A phenylalanine on one of the target's helices lies among leucines and a methionine, forming a greasy patch bordered by arginines and glutamines. The target is a bacterial SCP2 domain-containing protein, and the binder is a helical minibinder of 89 residues. All structures and outcomes here are computed, so each change in binding is a prediction and not a measurement.

Target sequence: MAENVMRLLDRIPAVYAANDSLMRRARRARLTFLLEADQVGRLVTLDCGRLAIRAVSGPMDGWDFALRAKSEAWMDHWKEMPSPDASDILGMARYGRMRIEGNFLPLMQHLQIVKDIVALPRCAA

Starting binder sequence: QSAEEIIEEALERLLELAESYESGEGESEEEKFARLFEAFDEAREKFAEALAKMTKEEILELLEEKFDPDSAEYFLEIFEEAAEEKAAQ

The predicted pose of the binder on its target:
């Protein structure tokens, strides 16, 4: 199950690079965040409009904040019509389908950018 | 205290809690999230009060000082929806 989530997350850089509007909107953000499903994670780095993603490699990896959920919740988020409790990442956290950890400040300041990046697999699926 | 100062203080409190989200030793994840949402609810209530005294453009300018433009517009929409729902009750 987590392999399917990771495969979809790994499509984000290509979809992002084709999205001039999102790249332009994101050019001021400097973020590193973890996207995790069932103990398997990807680190997303956003810097000067450049987005990179890679597997978590060890305990020396760091991030500003983490979005952690079960694989089922991530797959629901990426449906064309997600369940009401899976459509928005803050809503997912409120309903207990996602755990948000770390520094909420950069997440809140760039919320729509993060939401749009996290939702990109919906477009690729 | 002006409507502008009231909403600025509420936003500053929200952002301070967001930055210190992990600093509450001994707090469960539920307690940390609840504290952040309480601050968010307070900001929503102050925003509803401010709508009677400030234009949307003025409020958006304050939000844009704290958030990127897309996120500022999102929060404005959320706060407007909450205010309209409260007024309709």
């Amino acid at each position: 199950m987590a392999e399917n989530v990771m495969r979809l997350l790994d499509r984000i850089p290509a979809v992002y690079a084709a999205n001039d509007s999102l790249m332009r909107r994101a050019r001021r953000a400097r973020l590193t965040f973890l996207l995790e499903a069932d103990q398997v994670g990807r680190l997303v780095t956003l810097d000067c409009g450049r987005l990179a993603i890679r597997a978590v490699s060890g305990p020396m990896d760091g991030w500003d904040f983490a979005l952690r959920a079960k694989s089922e919740a991530w797959m629901d988020h990426w449906k064309e019509m997600p369940s009401p409790d899976a459509s928005d990442i803050l809503g997912m956290a409120r309903y207990g389908r996602m755990r948000i950890e770390g520094n909420f400040l950069p997440l809140m300041q760039h919320l729509q950018i993060v939401k749009d990046i996290v939702a990109l697999p919906r477009c690729a699926a | 205290q002006s409507a502008e100062e009231i909403i600025e203080e509420a936003l500053e409190r929200l952002l301070e809690l967001a930055e210190s989200y992990e600093s509450g030793e001994g707090e469960s994840e539920e307690e940390k999230f609840a504290r952040l949402f309480e601050a968010f609810d307070e900001a929503r209530e102050k925003f509803a009060e401010a709508l009677a005294k400030m234009t949307k453009e003025e409020i958006l300018e304050l939000l844009e000082e704290k958030f990127d433009p897309d996120s500022a517009e999102y929060f404005l929409e959320i706060f407007e929806e909450a205010a309209e729902e409260k007024a309709a009750q």

That phenylalanine is the target's F104. In the starting model, the binder's first two helices gather around it, its neighbor L105 and the nearby M108. The end of binder helix 3, the following loop and helix 4 meet the target from M108 to K115. Each mutant is made from, and compared with, the working design, meaning the best one so far.

## Mutant 1: L15A and F75M

Binder L15, in helix 1, rests on target L105, while binder F75, in helix 4, lies against target M108 and L111. Together, L15A and F75M are predicted to weaken binding greatly, and both are dropped.

The mutant has no reliably modelled placement on the target. Alanine removes most of a hydrophobic side chain and methionine replaces a rigid ring with a flexible chain, so either could loosen the fit on the greasy patch.

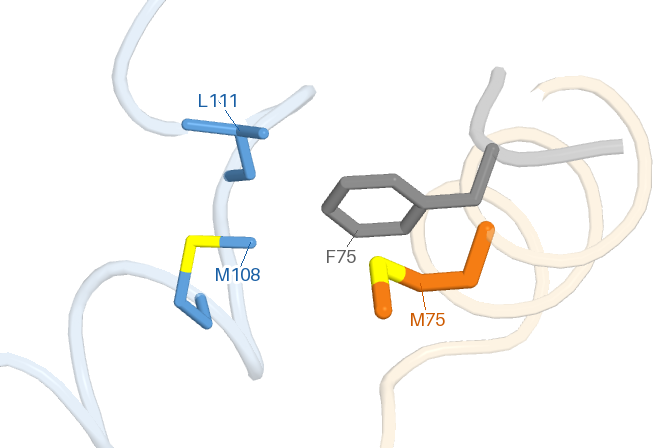
F75M is shown beside target M108 and L111, with the old side chain in gray, the new one in orange and target residues in blue. The close-ups each come from a single predicted structure, whose polar contacts are dashed; the discussion ignores those that don't recur across predictions.

## Mutant 2: L36V

L36V shortens a side chain in binder helix 2 that leans on target F104. The prediction is essentially unchanged, and leucine stays.

Valine still reaches F104, and binder Y21 and F33 pick up contact with target I100. The position seems able to accept a smaller hydrophobic residue, though with no net benefit.

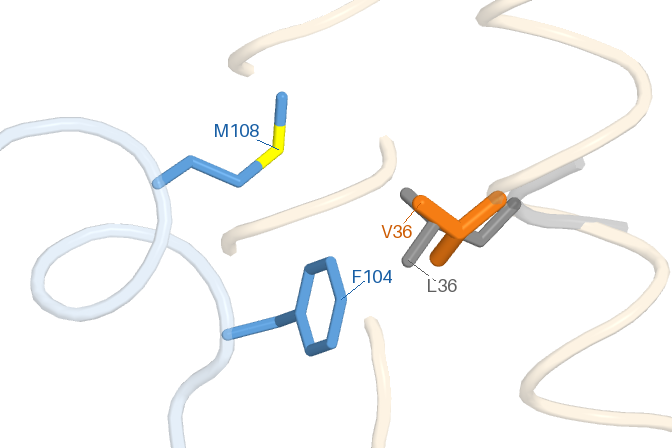
L36V is shown with target F104 and M108.

## Mutant 3: F37I and F67Y

F37I replaces a ring in binder helix 2 that lies against target R94. F67Y adds a hydroxyl to a binder loop residue that touches target M108 and Q109. The pair comes out far behind in the prediction and is set aside.

No dependable complex emerges. The hydroxyl may be hard to bury near M108, or the β-branched isoleucine may sit poorly in its helix, but this mutant cannot separate the two.

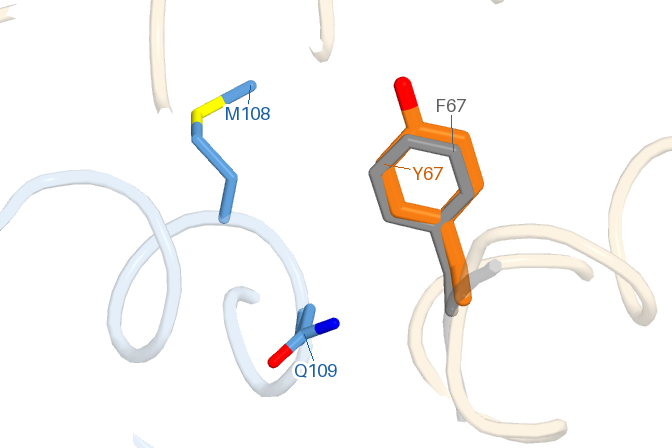
F67Y is shown with target M108 and Q109.

## Mutant 4: F37L

F37L, made alone, changes the same binder ring that rests on target R94. By the score, the mutant is level with the working design, which is retained.

Leucine only grazes R94, so the ring's contact with that arginine appears dispensable. This casts some suspicion on F67Y in mutant 3, although leucine and isoleucine differ in shape and need not behave alike.

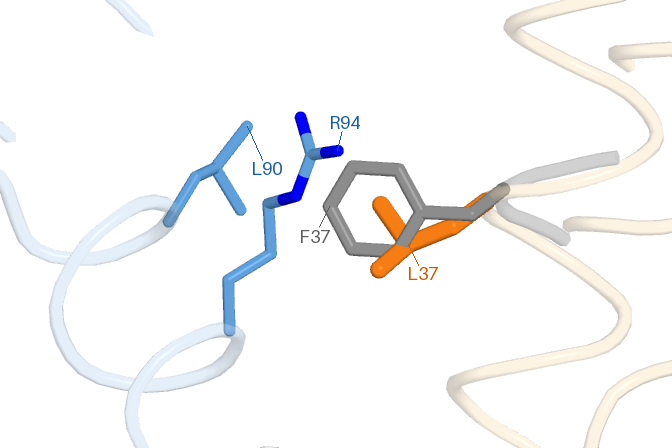
F37L is shown with target L90 and R94.

## Mutant 5: K66Q and D68N

Binder K66, at the end of helix 3, hydrogen-bonds through its backbone to target Q109. Binder D68, in the next loop, makes a backbone-to-backbone hydrogen bond with Q109 and also bonds to target H110. Combining K66Q with D68N is predicted to weaken binding sharply, and neither is kept.

The binder's position on the target becomes uncertain. Both edits remove a charge, and asparagine may be a poorer partner for H110. Aspartates just ahead of a helix also often stabilize its first turn, so a disturbed loop is another possibility.

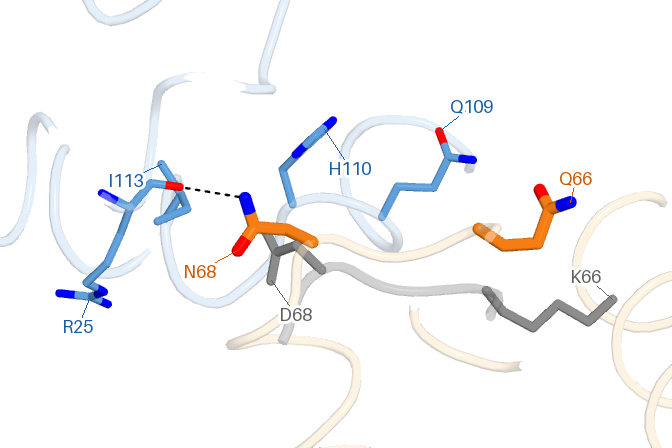
D68N and K66Q are shown with target R25, Q109, H110 and I113.

## Mutant 6: Y74Q

Y74Q alters a tyrosine in binder helix 4 that covers target L111 and Q112 and hydrogen-bonds to target K115. The mutant is markedly inferior by the score, so tyrosine remains.

The model offers no trustworthy arrangement of the two chains, and here a single edit is responsible. Glutamine can still form hydrogen bonds but has no broad, flat face to lay over L111, which suggests that the ring is the important feature.

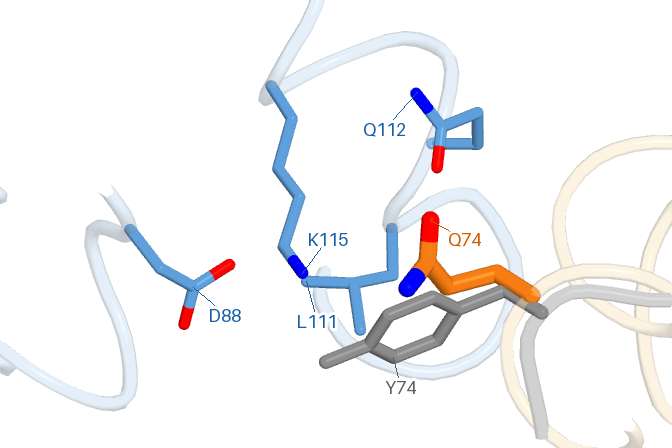
Y74Q is shown with target D88, L111, Q112 and K115.

## Mutant 7: F67I and D70E

F67I removes the binder ring that meets target M108 and Q109. D70E lengthens an acid in binder helix 4 that touches target Q112 and forms a salt bridge with target R25. In the prediction this mutant falls far behind, and it is discarded.

Its docking is too uncertain for contacts to be read. Isoleucine may fail to fill the ring's space, or glutamate may carry its charge too far for the original pairing. Both substitutions at position 67 accompany large losses, but each has a partner edit.

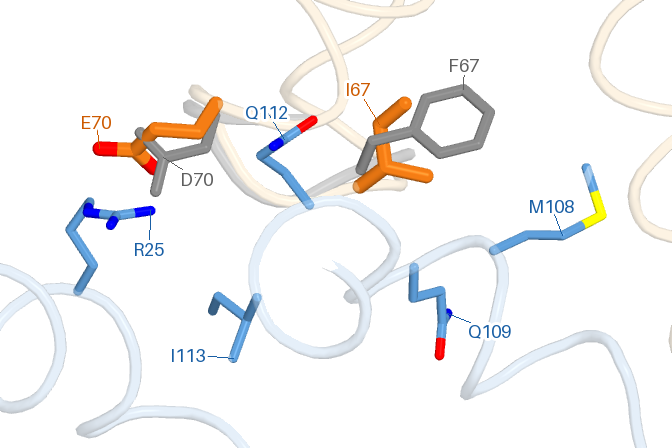
D70E and F67I are shown with target R25, M108, Q109, Q112 and I113.

## Mutant 8: L17A

L17A trims a residue in binder helix 1 that has no persistent contact with the target. It is predicted to strengthen binding, and the mutant becomes the working design.

Alanine does not engage the target either, but binder L36 now reaches target M108. The effect is presumably indirect: a smaller, helix-favoring residue may let the binder's helices settle differently against the greasy patch.

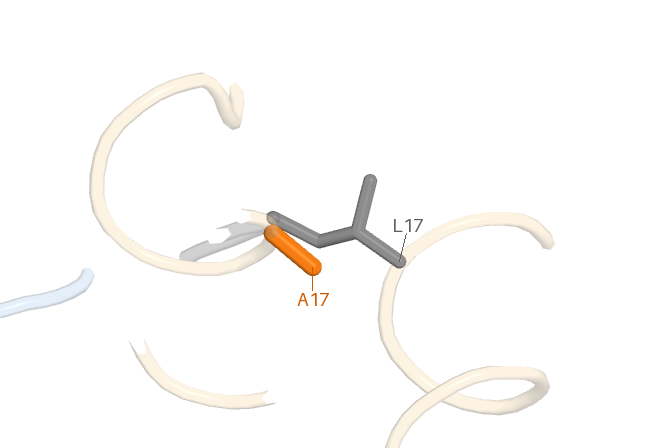
L17A is shown with no target residue near enough to be drawn.

## Mutant 9: Y74W

Y74W enlarges the binder ring that, in the current working design, lies on target L111 and Q112. Predicted binding is about the same, and the edit is not adopted.

Tryptophan covers the same target residues. Set beside the result for glutamine, this suggests that the position needs an aromatic surface and can do without the tyrosine hydroxyl.

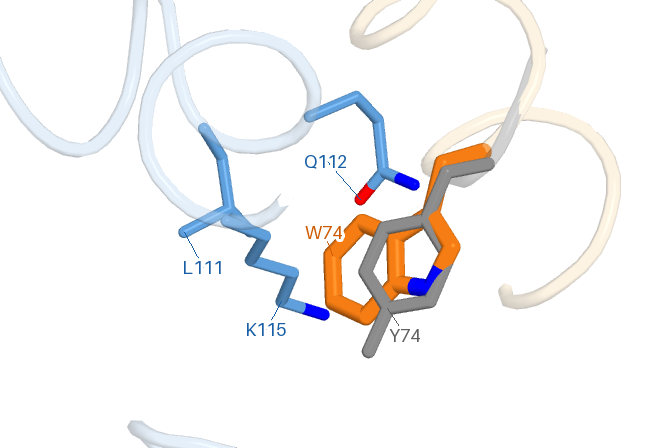
Y74W is shown with target L111, Q112 and K115.

## Mutant 10: D68E

D68E extends the binder loop acid that bonds to target H110 and pairs its backbone with that of target Q109. The mutant draws level in the prediction, leaving aspartate in place.

Glutamate preserves the backbone bond but trades the hydrogen bond to H110 for packing against H110 and target I113. Binder Y21 also loses a hydrogen bond to the backbone of target I100. The new packing may offset these losses, and the particular bond to H110 seems replaceable, at least when the charge is kept.

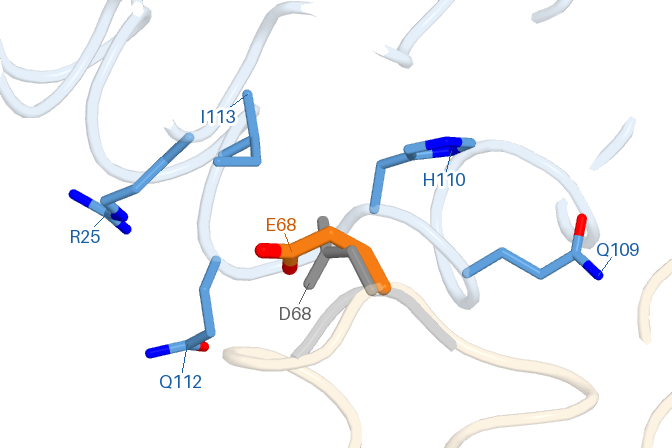
D68E is shown with target R25, Q109, H110, Q112 and I113.

## Mutant 11: F33W and D70L

F33W enlarges a ring in binder helix 2 that nestles among target A93, R94 and F104. D70L removes the charge that pairs with target R25. The combination is predicted to weaken binding substantially and is not carried forward.

Tryptophan keeps A93 and F104 but exchanges R94 for target I100, while leucine touches R25 and Q112 with no salt bridge. Binder D68 gains contact with target I113 but loses its bond to H110. The binder's Y21 bond to I100 and L36 contact with M108 also disappear. An oversized ring, the missing charge pair or both could account for the result.

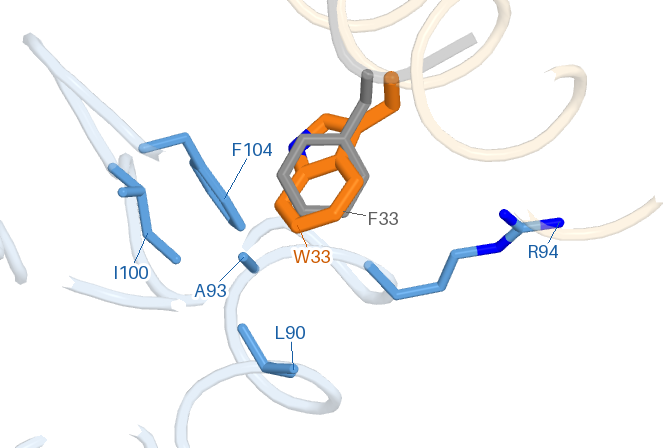
F33W is shown with target L90, A93, R94, I100 and F104.

## Mutant 12: E29D and Y74I

E29D shortens an acid in binder helix 2 that lies against target R99, and Y74I replaces the binder ring over target L111 and Q112. By the score the mutant is far inferior, and both edits are abandoned.

Aspartate still touches R99, but isoleucine retains only Q112, and binder F33 slips off target R94. The loss of L111 fits the idea that position 74 needs a ring's reach as well as hydrophobicity, though E29D may share the cost.

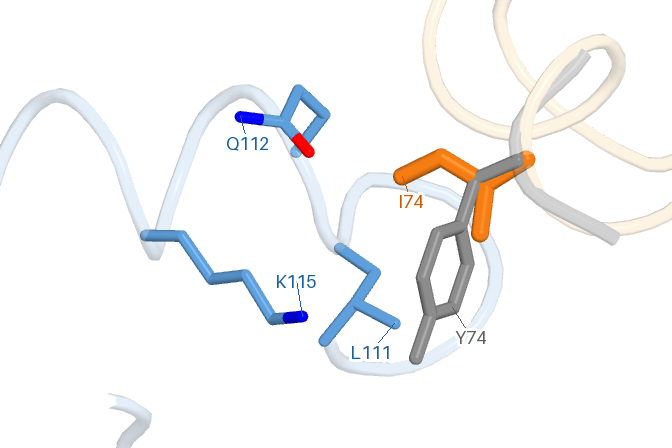
Y74I is shown with target L111, Q112 and K115.

## Mutant 13: E29P and F37L

E29P changes the binder glutamate beside target R99, and F37L again replaces the binder ring on target R94. This mutant comes out ahead in the prediction, and both edits join L17A in the working design.

Proline keeps the contact with R99, leucine has no lasting target contact, and binder Y21 now packs against target I100. Proline often suits the first turn of a helix and may steady helix 2. It also removes an acid that lay near target E101 in the starting model. The earlier neutral result for F37L points toward E29P, but that comparison predates L17A, and proline is never tested alone.

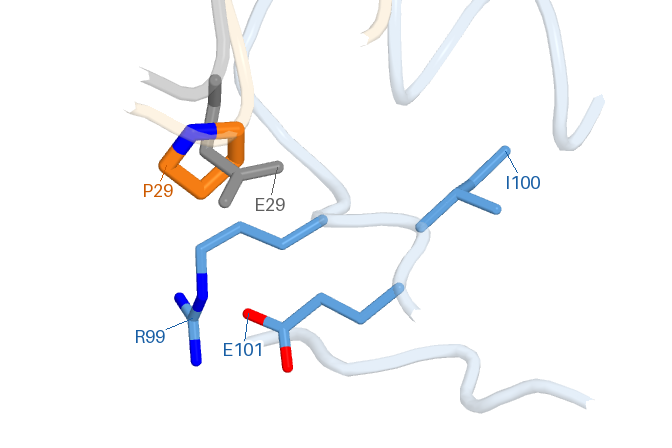
E29P is shown with target R99, I100 and E101.

## Mutant 14: L14Y and P29D

L14Y places a bulky ring where a leucine of binder helix 1 meets target M108. P29D returns an acid to the binder position facing target R99. A large weakening of binding is predicted, so the working design stands.

Aspartate forms a salt bridge with R99, yet tyrosine scarcely reaches M108. Binder A18 loses its packing on target L105 and M108, and binder Y21 loses its bond to target I100. Tyrosine may displace helix 1, although aspartate at position 29 also appears in the unfavorable mutant 12. Either way, a new salt bridge does not guarantee a better prediction.

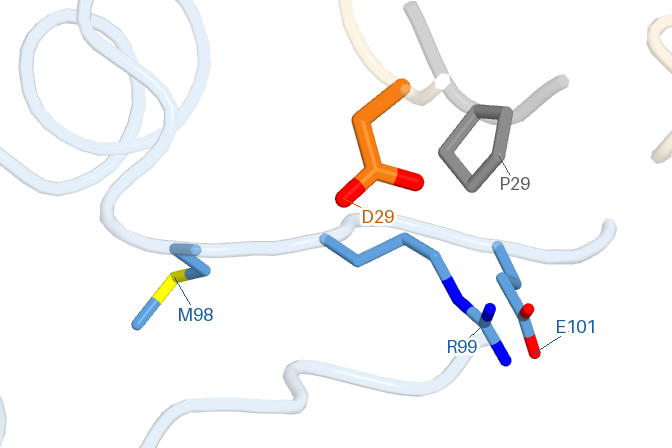
P29D is shown with target M98, R99 and E101.

## Mutant 15: A18I and K66H

A18I enlarges a residue in binder helix 1 that sits against target F104, L105 and M108 and forms backbone-to-backbone hydrogen bonds with F104 and L105. K66H changes the binder residue whose backbone bonds to target Q109. The pair finishes well behind in the prediction, by a large margin, and is rejected.

Histidine preserves the bond to Q109. Isoleucine touches the same residues as alanine, but the backbone bonds are gone. Binder L14 and L36 lose target M108 and binder L15 loses target L105, while binder L37 gains target R94. This pattern suggests that isoleucine props helix 1 away from the target, though a contribution from K66H cannot be excluded.

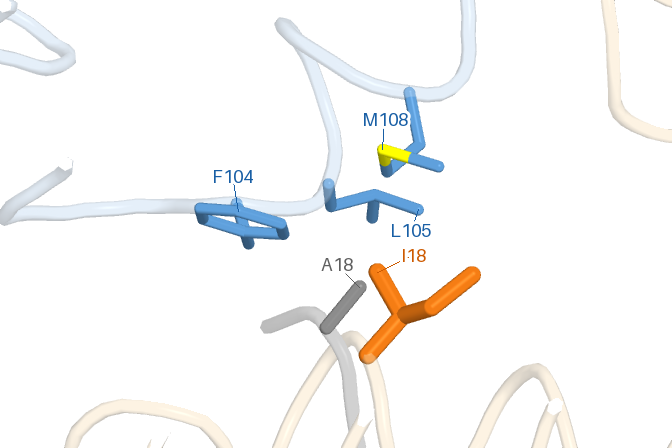
A18I is shown with target F104, L105 and M108.

## Mutant 16: E22S and F33M

E22S shortens a binder loop residue that touches target E101 and G102 and hydrogen-bonds to the G102 backbone. F33M replaces the binder ring now surrounded by target L90, A93, R94 and F104. The mutant is inferior by the score, and neither edit is retained.

Serine maintains its interactions with G102 but no longer reaches E101. Methionine only brushes target A93, I100 and F104. Binder L36 loses target M108, while binder L37 gains target R94. An underfilled pocket at position 33 is a plausible cause, but the two edits are not separated.

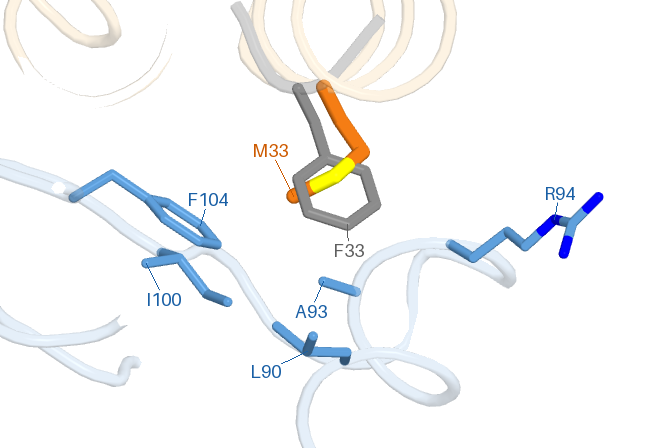
F33M is shown with target L90, A93, R94, I100 and F104.

## The final design and what the target favors

The best design overall is mutant 13, which carries L17A, E29P and F37L. It comes out far ahead of the start in the prediction, and its interface is modelled with confidence.

Final binder sequence: QSAEEIIEEALERLLEAAESYESGEGESPEEKFARLLEAFDEAREKFAEALAKMTKEEILELLEEKFDPDSAEYFLEIFEEAAEEKAAQ

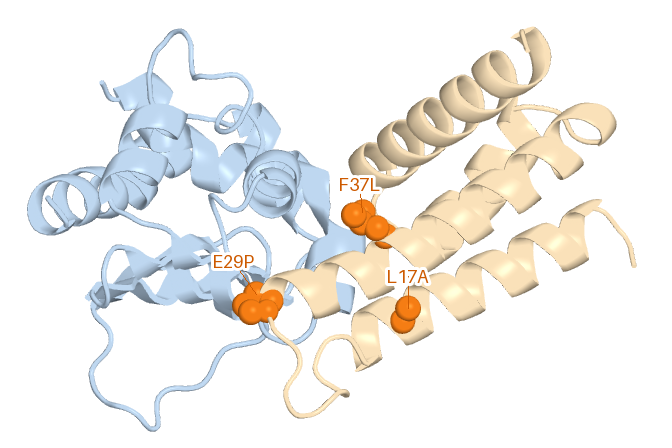
The whole final complex is shown with the target in pale blue, the binder in pale orange and the side chains that differ from the start as orange spheres.

The predictions favor close hydrophobic coverage of target F104, L105, M108 and L111, supplied by binder L14, L15, Y21, F33, L36, F40, F67 and F75. Binder position 18 appears to need a small residue, so that its backbone can bond to target F104 and L105. Position 74 favors an aromatic ring over target L111 and Q112, with tyrosine and tryptophan performing alike. Phenylalanine is the best-supported choice at binder positions 33, 67 and 75, although that evidence comes from paired edits.

Around this core, the favored design keeps backbone bonds from binder K66 and D68 to target Q109, and hydrogen bonds from binder Y21, E22 and S71 to the target's backbone. It has an acid at binder position 68, where glutamate also serves, and an aspartate at 70 opposite target R25. The predicted gains come from outside the core, with alanine at binder position 17 and with proline at 29 alongside leucine at 37.

The predictions argue most directly against losing the ring at binder position 74. More tentatively, they disfavor added bulk at 14, 18 and 33, aspartate at 29, and removal of the acids at 68 and 70.